User: My target is a bacterial nucleotidyltransferase-like protein: MRERTEADDICQGAYNRALLDLILPAMRRAAKEAGYALTVHGSLNRDIDLVAVPWTEFNVWSKEALLDALVGAVRAVTGRCGSSGGWASKPHGRFAHILMAWCGESTANLDLSVVPAQEEDRP

My starting nanobody, numbered sequentially rather than by an antibody scheme: QLQLVESGGGLVQAGGSLRLSCTASGSTSSMGWFRQGPGKEREFVAVIYRRTGRRYYVDSVKGRFTISRDNAKNTLYLQMNSLKSEDTAVYYCAAISERGYGDADYWGKGTRVTVSS

Model: All structures and outcomes here are computed predictions, unchecked by experiment.

User: Can I order R to S at position 51, R to P at 99 and Y to P at 101 without losing binding?

Model: Binder R51, in CDR2, hydrogen-bonds through its backbone to target E57 and rests against F58; the other two, in CDR3, lack steady contacts. Binding is predicted to improve, making this the current lead. S51 keeps those contacts and adds a side-chain bond to E57, which binder T52 now also bonds while R50 lets go. Those bonds may help, as may proline's stiffening of CDR3.

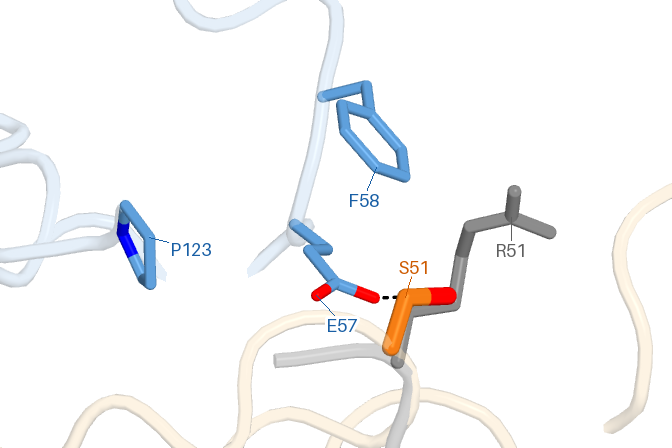
R to S at 51 near target E57 and F58, with the old side chain gray, the new orange and target residues blue. In every panel, a dashed line is a polar contact in that particular model; the discussion ignores those that don't recur across predictions.

User: Does swapping Y to S at 49, R to S at 50, S to N at 51 and D to T at 105 reduce affinity?

Model: Binder Y49, in CDR2, bonds to target P54's backbone and touches T56 and E57. Binder R50 grazes E57, S51 bonds to it, and CDR3's D105 bonds to target W55. Predicted affinity falls sharply, with no reliable placement. Losing the ring at 49 may contribute.

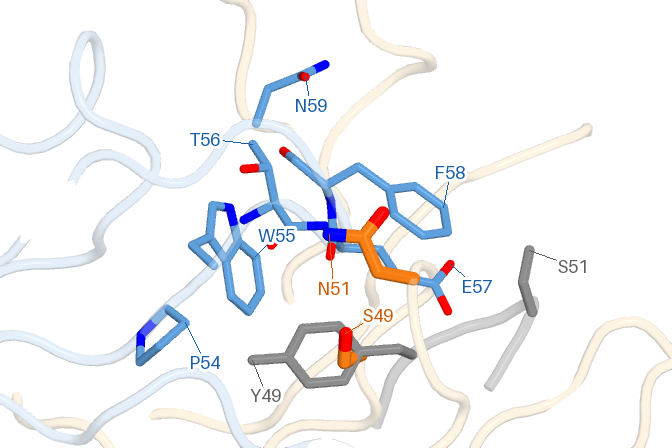
Y to S at 49 and S to N at 51, near target P54 and E57.

User: Would S to K at 51, G to S at 53 and R to M at 54 leave binding unaffected?

Model: Binder S51 bonds to target E57, G53 has no steady partner, and R54 lies against target Q118 through E120. Predicted binding is essentially unaffected, and the current lead stays. K51 keeps the backbone bond and M54 still touches Q118, suggesting these positions tolerate variety.

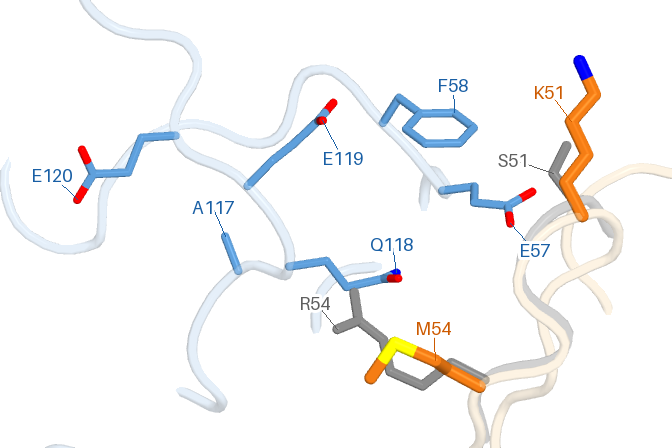
R to M at 54 and S to K at 51, near target Q118 and E57.

User: Can I safely order S to D at 30, Y to R at 49, I to R at 96 and D to M at 105?

Model: Binder S30, in CDR1, and Y49 bond to the target backbone at W55 and P54, while I96 and D105 touch W55. Binding is expected to drop steeply, and no dependable pose emerges. New charges around the tryptophan may be costly to bury.

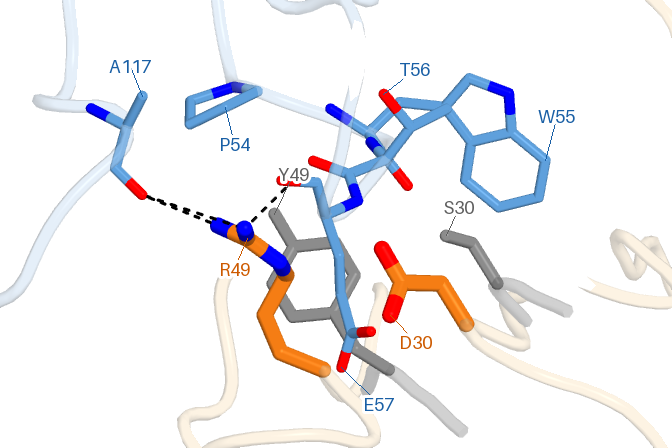
Y to R at 49 and S to D at 30, near target P54 and W55.

User: Does Y to R at 49, with S to R at 51 and Y to L at 56, reduce affinity?

Model: Binder Y49 and S51 hold target P54 and E57; Y56 touches target P54 and V115 and bonds to P116's backbone. Predicted affinity falls. R49 bonds to the target backbone at T56 and E57, and L56 touches V53 and P54. Losing the P116 bond and several bonds to E57 may outweigh the gains.

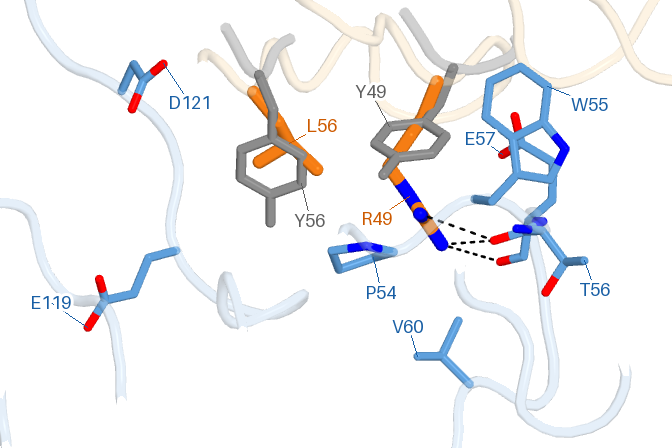
Y to L at 56 and Y to R at 49, near target P54 and T56.

User: Is binding unaffected by Y to F at 49, R to S at 50, I to F at 96 and D to E at 105?

Model: Binder Y49 bonds to target P54, R50 brushes E57, and I96 and D105 meet W55. Predicted binding drops heavily, without a trustworthy pose. A ring at 96 might crowd W55, though that swap is not isolated.

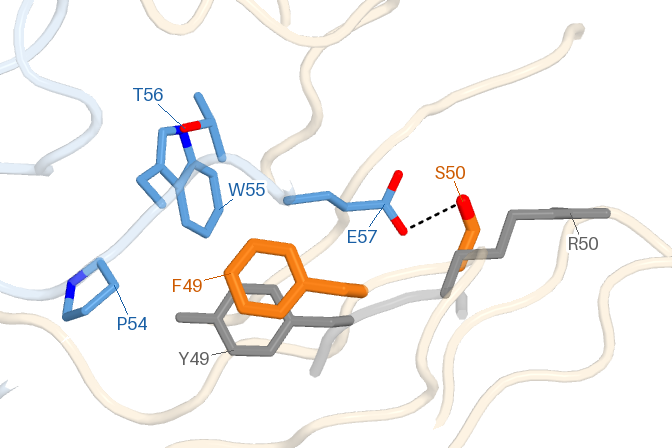
Y to F at 49 and R to S at 50, near target P54 and E57.

User: Can I order Y to R at 49, R to S at 50 and R to K at 54 without worry?

Model: Binder Y49 bonds to target P54, R50 skims E57, and R54 touches Q118 through E120. Binding is expected to drop. R49 bonds to the target backbone at T56 and E57, K54 only grazes A117, and binder T52 loses its E57 bonds. Arginine at 49 may shift the loop.

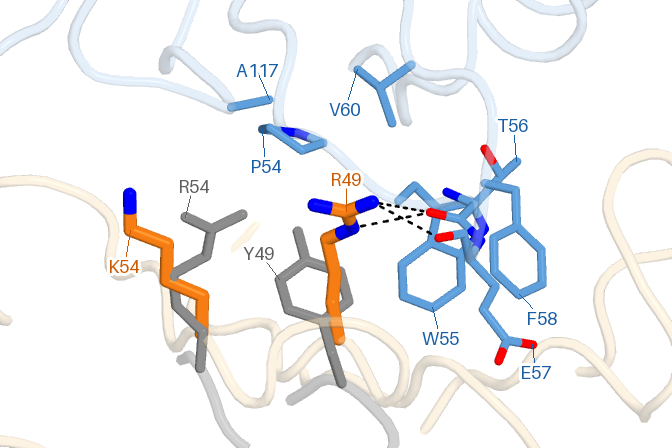
Y to R at 49 and R to K at 54, near target T56 and A117.

User: Do Y to W at 49, G to H at 53, Y to F at 56 and A to S at 94 reduce affinity?

Model: Binder Y49 and Y56 bond to target P54 and P116, G53 lacks steady contact, and A94 touches W55. Modelled affinity falls greatly, leaving the placement uncertain. Removing both tyrosine hydroxyls may cost two backbone anchors.

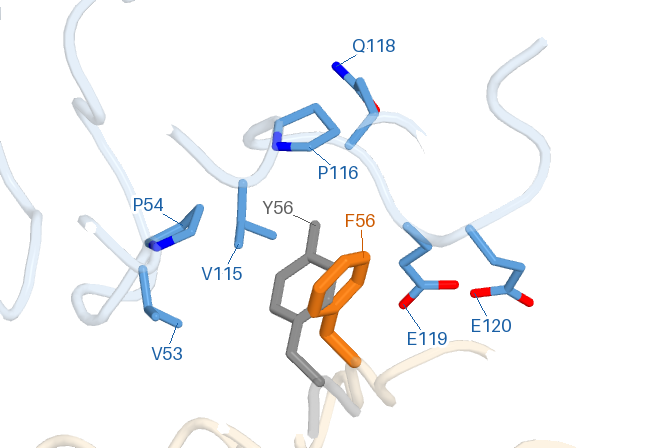
Y to F at 56, near target V115 and P116.

User: Would S to N at 29, S to T at 30, G to Y at 100 and D to S at 103 leave binding unaffected?

Model: Binder S29 and G100 lack steady contacts, S30 bonds to target W55's backbone, and D103 grazes target K32. Predicted binding rises, so this becomes the current lead. N29 bonds to target E57, T30 adds packing against W55, Y100 rests on F58 and N59, and S103's backbone bonds to K32. Binder P99 now pairs backbones with target E57 and F58. Wider coverage of this loop probably helps, though no single swap can be credited.

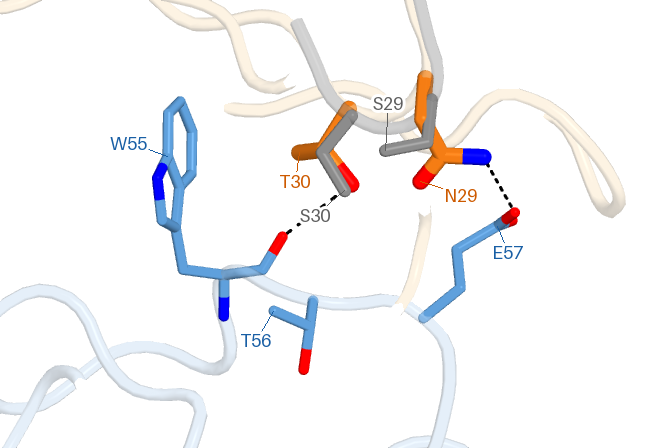
S to T at 30 and S to N at 29, near target W55 and E57.

User: Can I order N to Y at 29, Y to F at 49 and D to E at 105 without losing binding?

Model: Binder N29 bonds to target E57, Y49 to P54, and D105 to W55, with a salt bridge to K32. Binding is predicted to hold steady; the current lead stays. Y29 touches E57, F49 lies against P54, W55 and E57, and E105 keeps both partners. The ring at 49 seems more important than its hydroxyl.

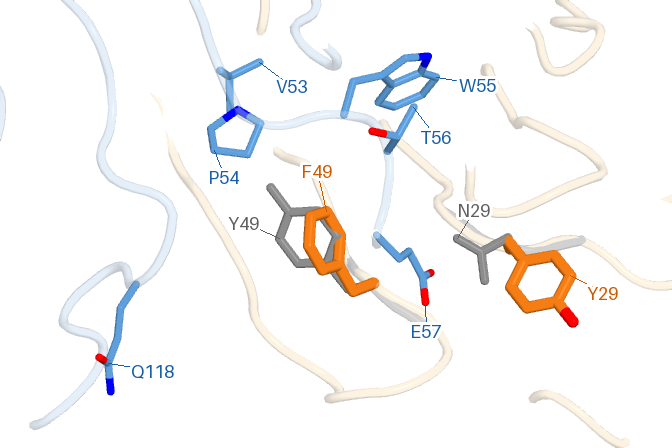
Y to F at 49 and N to Y at 29, near target P54 and E57.

User: Do T to I at 30, Y to L at 49, R to F at 54 and Y to F at 56 reduce affinity?

Model: Binder T30, Y49 and Y56 bond to the target backbone at W55, P54 and P116; R54 touches Q118. Predicted affinity plunges, with no credible pose. Losing three hydroxyls together may be too much.

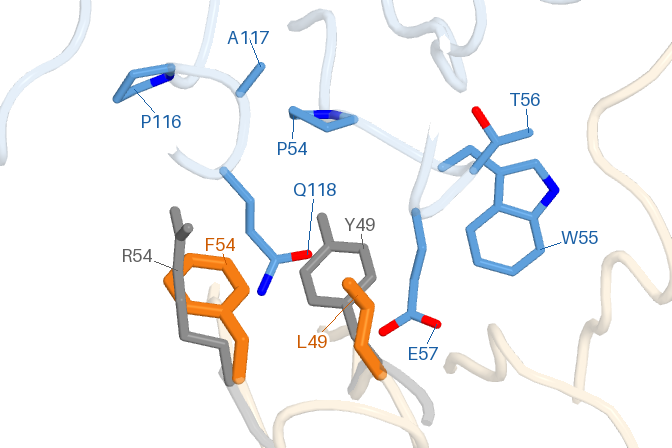
Y to L at 49 and R to F at 54, near target P54 and Q118.

User: Is binding unaffected by Y to R at 49, T to S at 52, I to R at 96 and D to M at 105?

Model: Binder Y49 holds target P54, T52 brushes E57 and Q118, I96 touches W55 and T56, and D105 holds K32 and W55. Predicted binding drops sharply. R49 gains a salt bridge to target E120, but M105 merely touches W55 and R96 puts charge beside it, both plausible costs.

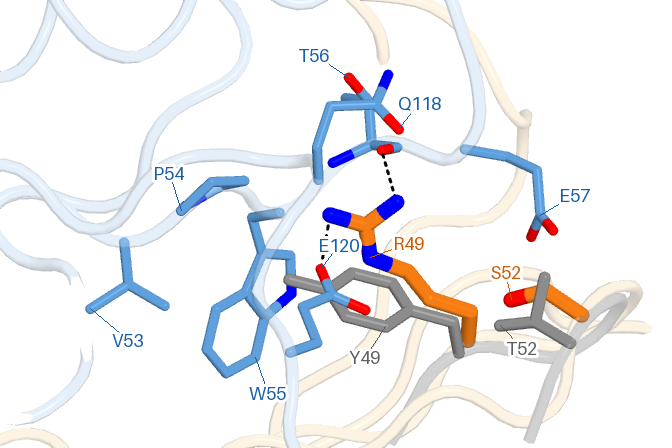
Y to R at 49 and T to S at 52, near target E57 and E120.

User: Can I safely order N to D at 29, A to L at 95 and Y to F at 100?

Model: Binder N29 bonds to target E57, A95 grazes W55, and Y100 covers F58 and N59. Binding is expected to fall steeply, with no reliable pose. D29 might repel E57, or L95 might distort CDR3's base.

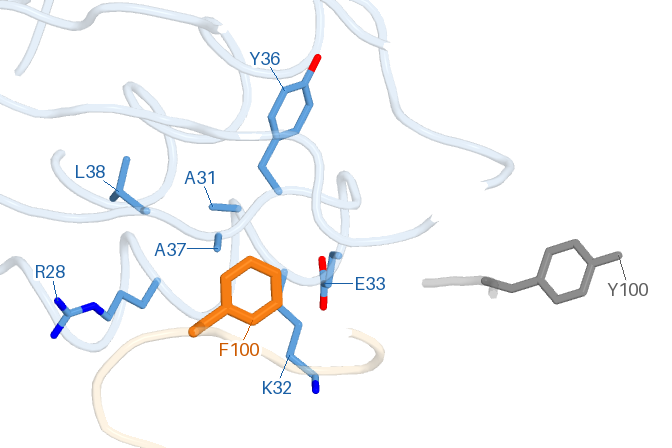
Y to F at 100, with target R28, K32 and Y36.

User: Do V to F at 47, R to V at 54, P to L at 99 and D to Q at 105 reduce affinity?

Model: Binder V47 touches target W55, R54 touches Q118, P99 pairs with E57 and F58, and D105 bridges to K32. Predicted affinity is greatly reduced, and placement is uncertain. Crowding W55 and losing the salt bridge are possible causes.

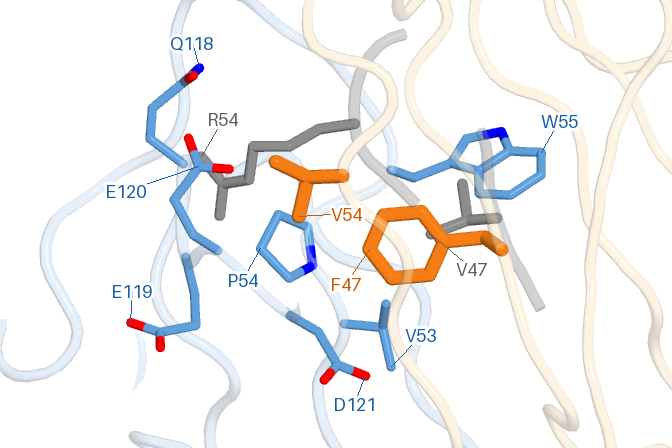
V to F at 47 and R to V at 54, near target W55 and Q118.

User: Would N to Y at 29, Y to R at 49, T to S at 52 and D to M at 105 leave binding unaffected?

Model: Binder N29 bonds to target E57, T52 skims it, Y49 holds P54, and D105 holds K32 and W55. Predicted binding drops. R49 reaches target E120, but M105 loses both polar links. The fall is smaller than in the similar variant carrying R96, hinting that I96 matters, though position 29 also differs.

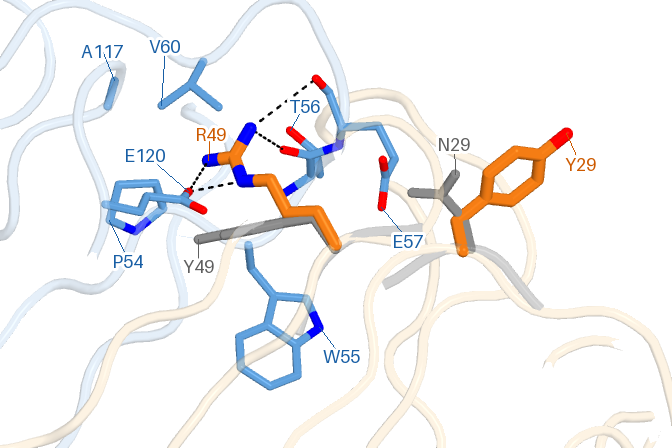
Y to R at 49 and N to Y at 29, near target E57 and E120.

User: Can I order Y to K at 49, P to Y at 101 and D to Q at 105 without worry?

Model: Binder Y49 holds target P54, P101 touches T56 and N59, and D105 bridges to K32. Binding is predicted to drop greatly, without a dependable pose. Losing both the ring at 49 and the acid at 105 may again contribute.

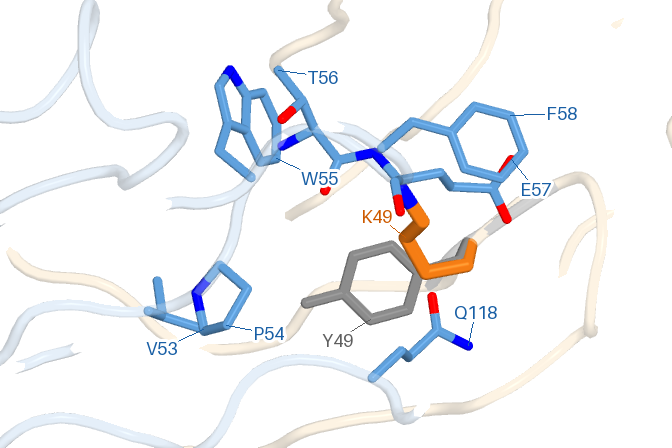
Y to K at 49, near target P54 and E57.

User: Which design comes out best, and what does this target want?

Model: The current lead carries the swaps at 51, 99 and 101 plus those at 29, 30, 100 and 103, and is predicted to bind far better than the start: QLQLVESGGGLVQAGGSLRLSCTASGSTNTMGWFRQGPGKEREFVAVIYRSTGRRYYVDSVKGRFTISRDNAKNTLYLQMNSLKSEDTAVYYCAAISEPYPGSADYWGKGTRVTVSS

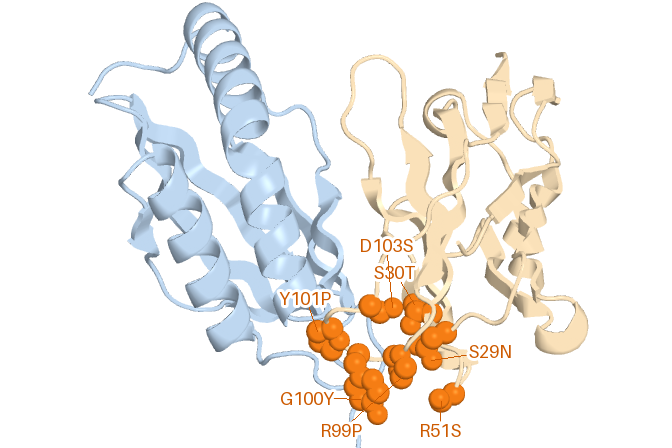
The final complex, target pale blue and binder pale orange, with changed side chains as orange spheres.

The predictions favor enclosing target W55 with compact nonpolar side chains at binder 47, 94 and 96, while framework F34 and F44 cover the neighboring strands. They favor an aromatic ring at 49, tyrosine at 56, and an acid at 105 facing target K32 and W55. A small hydroxyl side chain at binder 30, with P99, Y100 and P101, suits the target loop from W55 to N59. Binder 51, 53 and 54 appear more forgiving.

Because the swaps come in groups, the cautions are inferences: avoid new charge or much added bulk around W55, nonaromatic residues at 49, a neutral residue at 105, and removing several backbone-binding hydroxyls at once.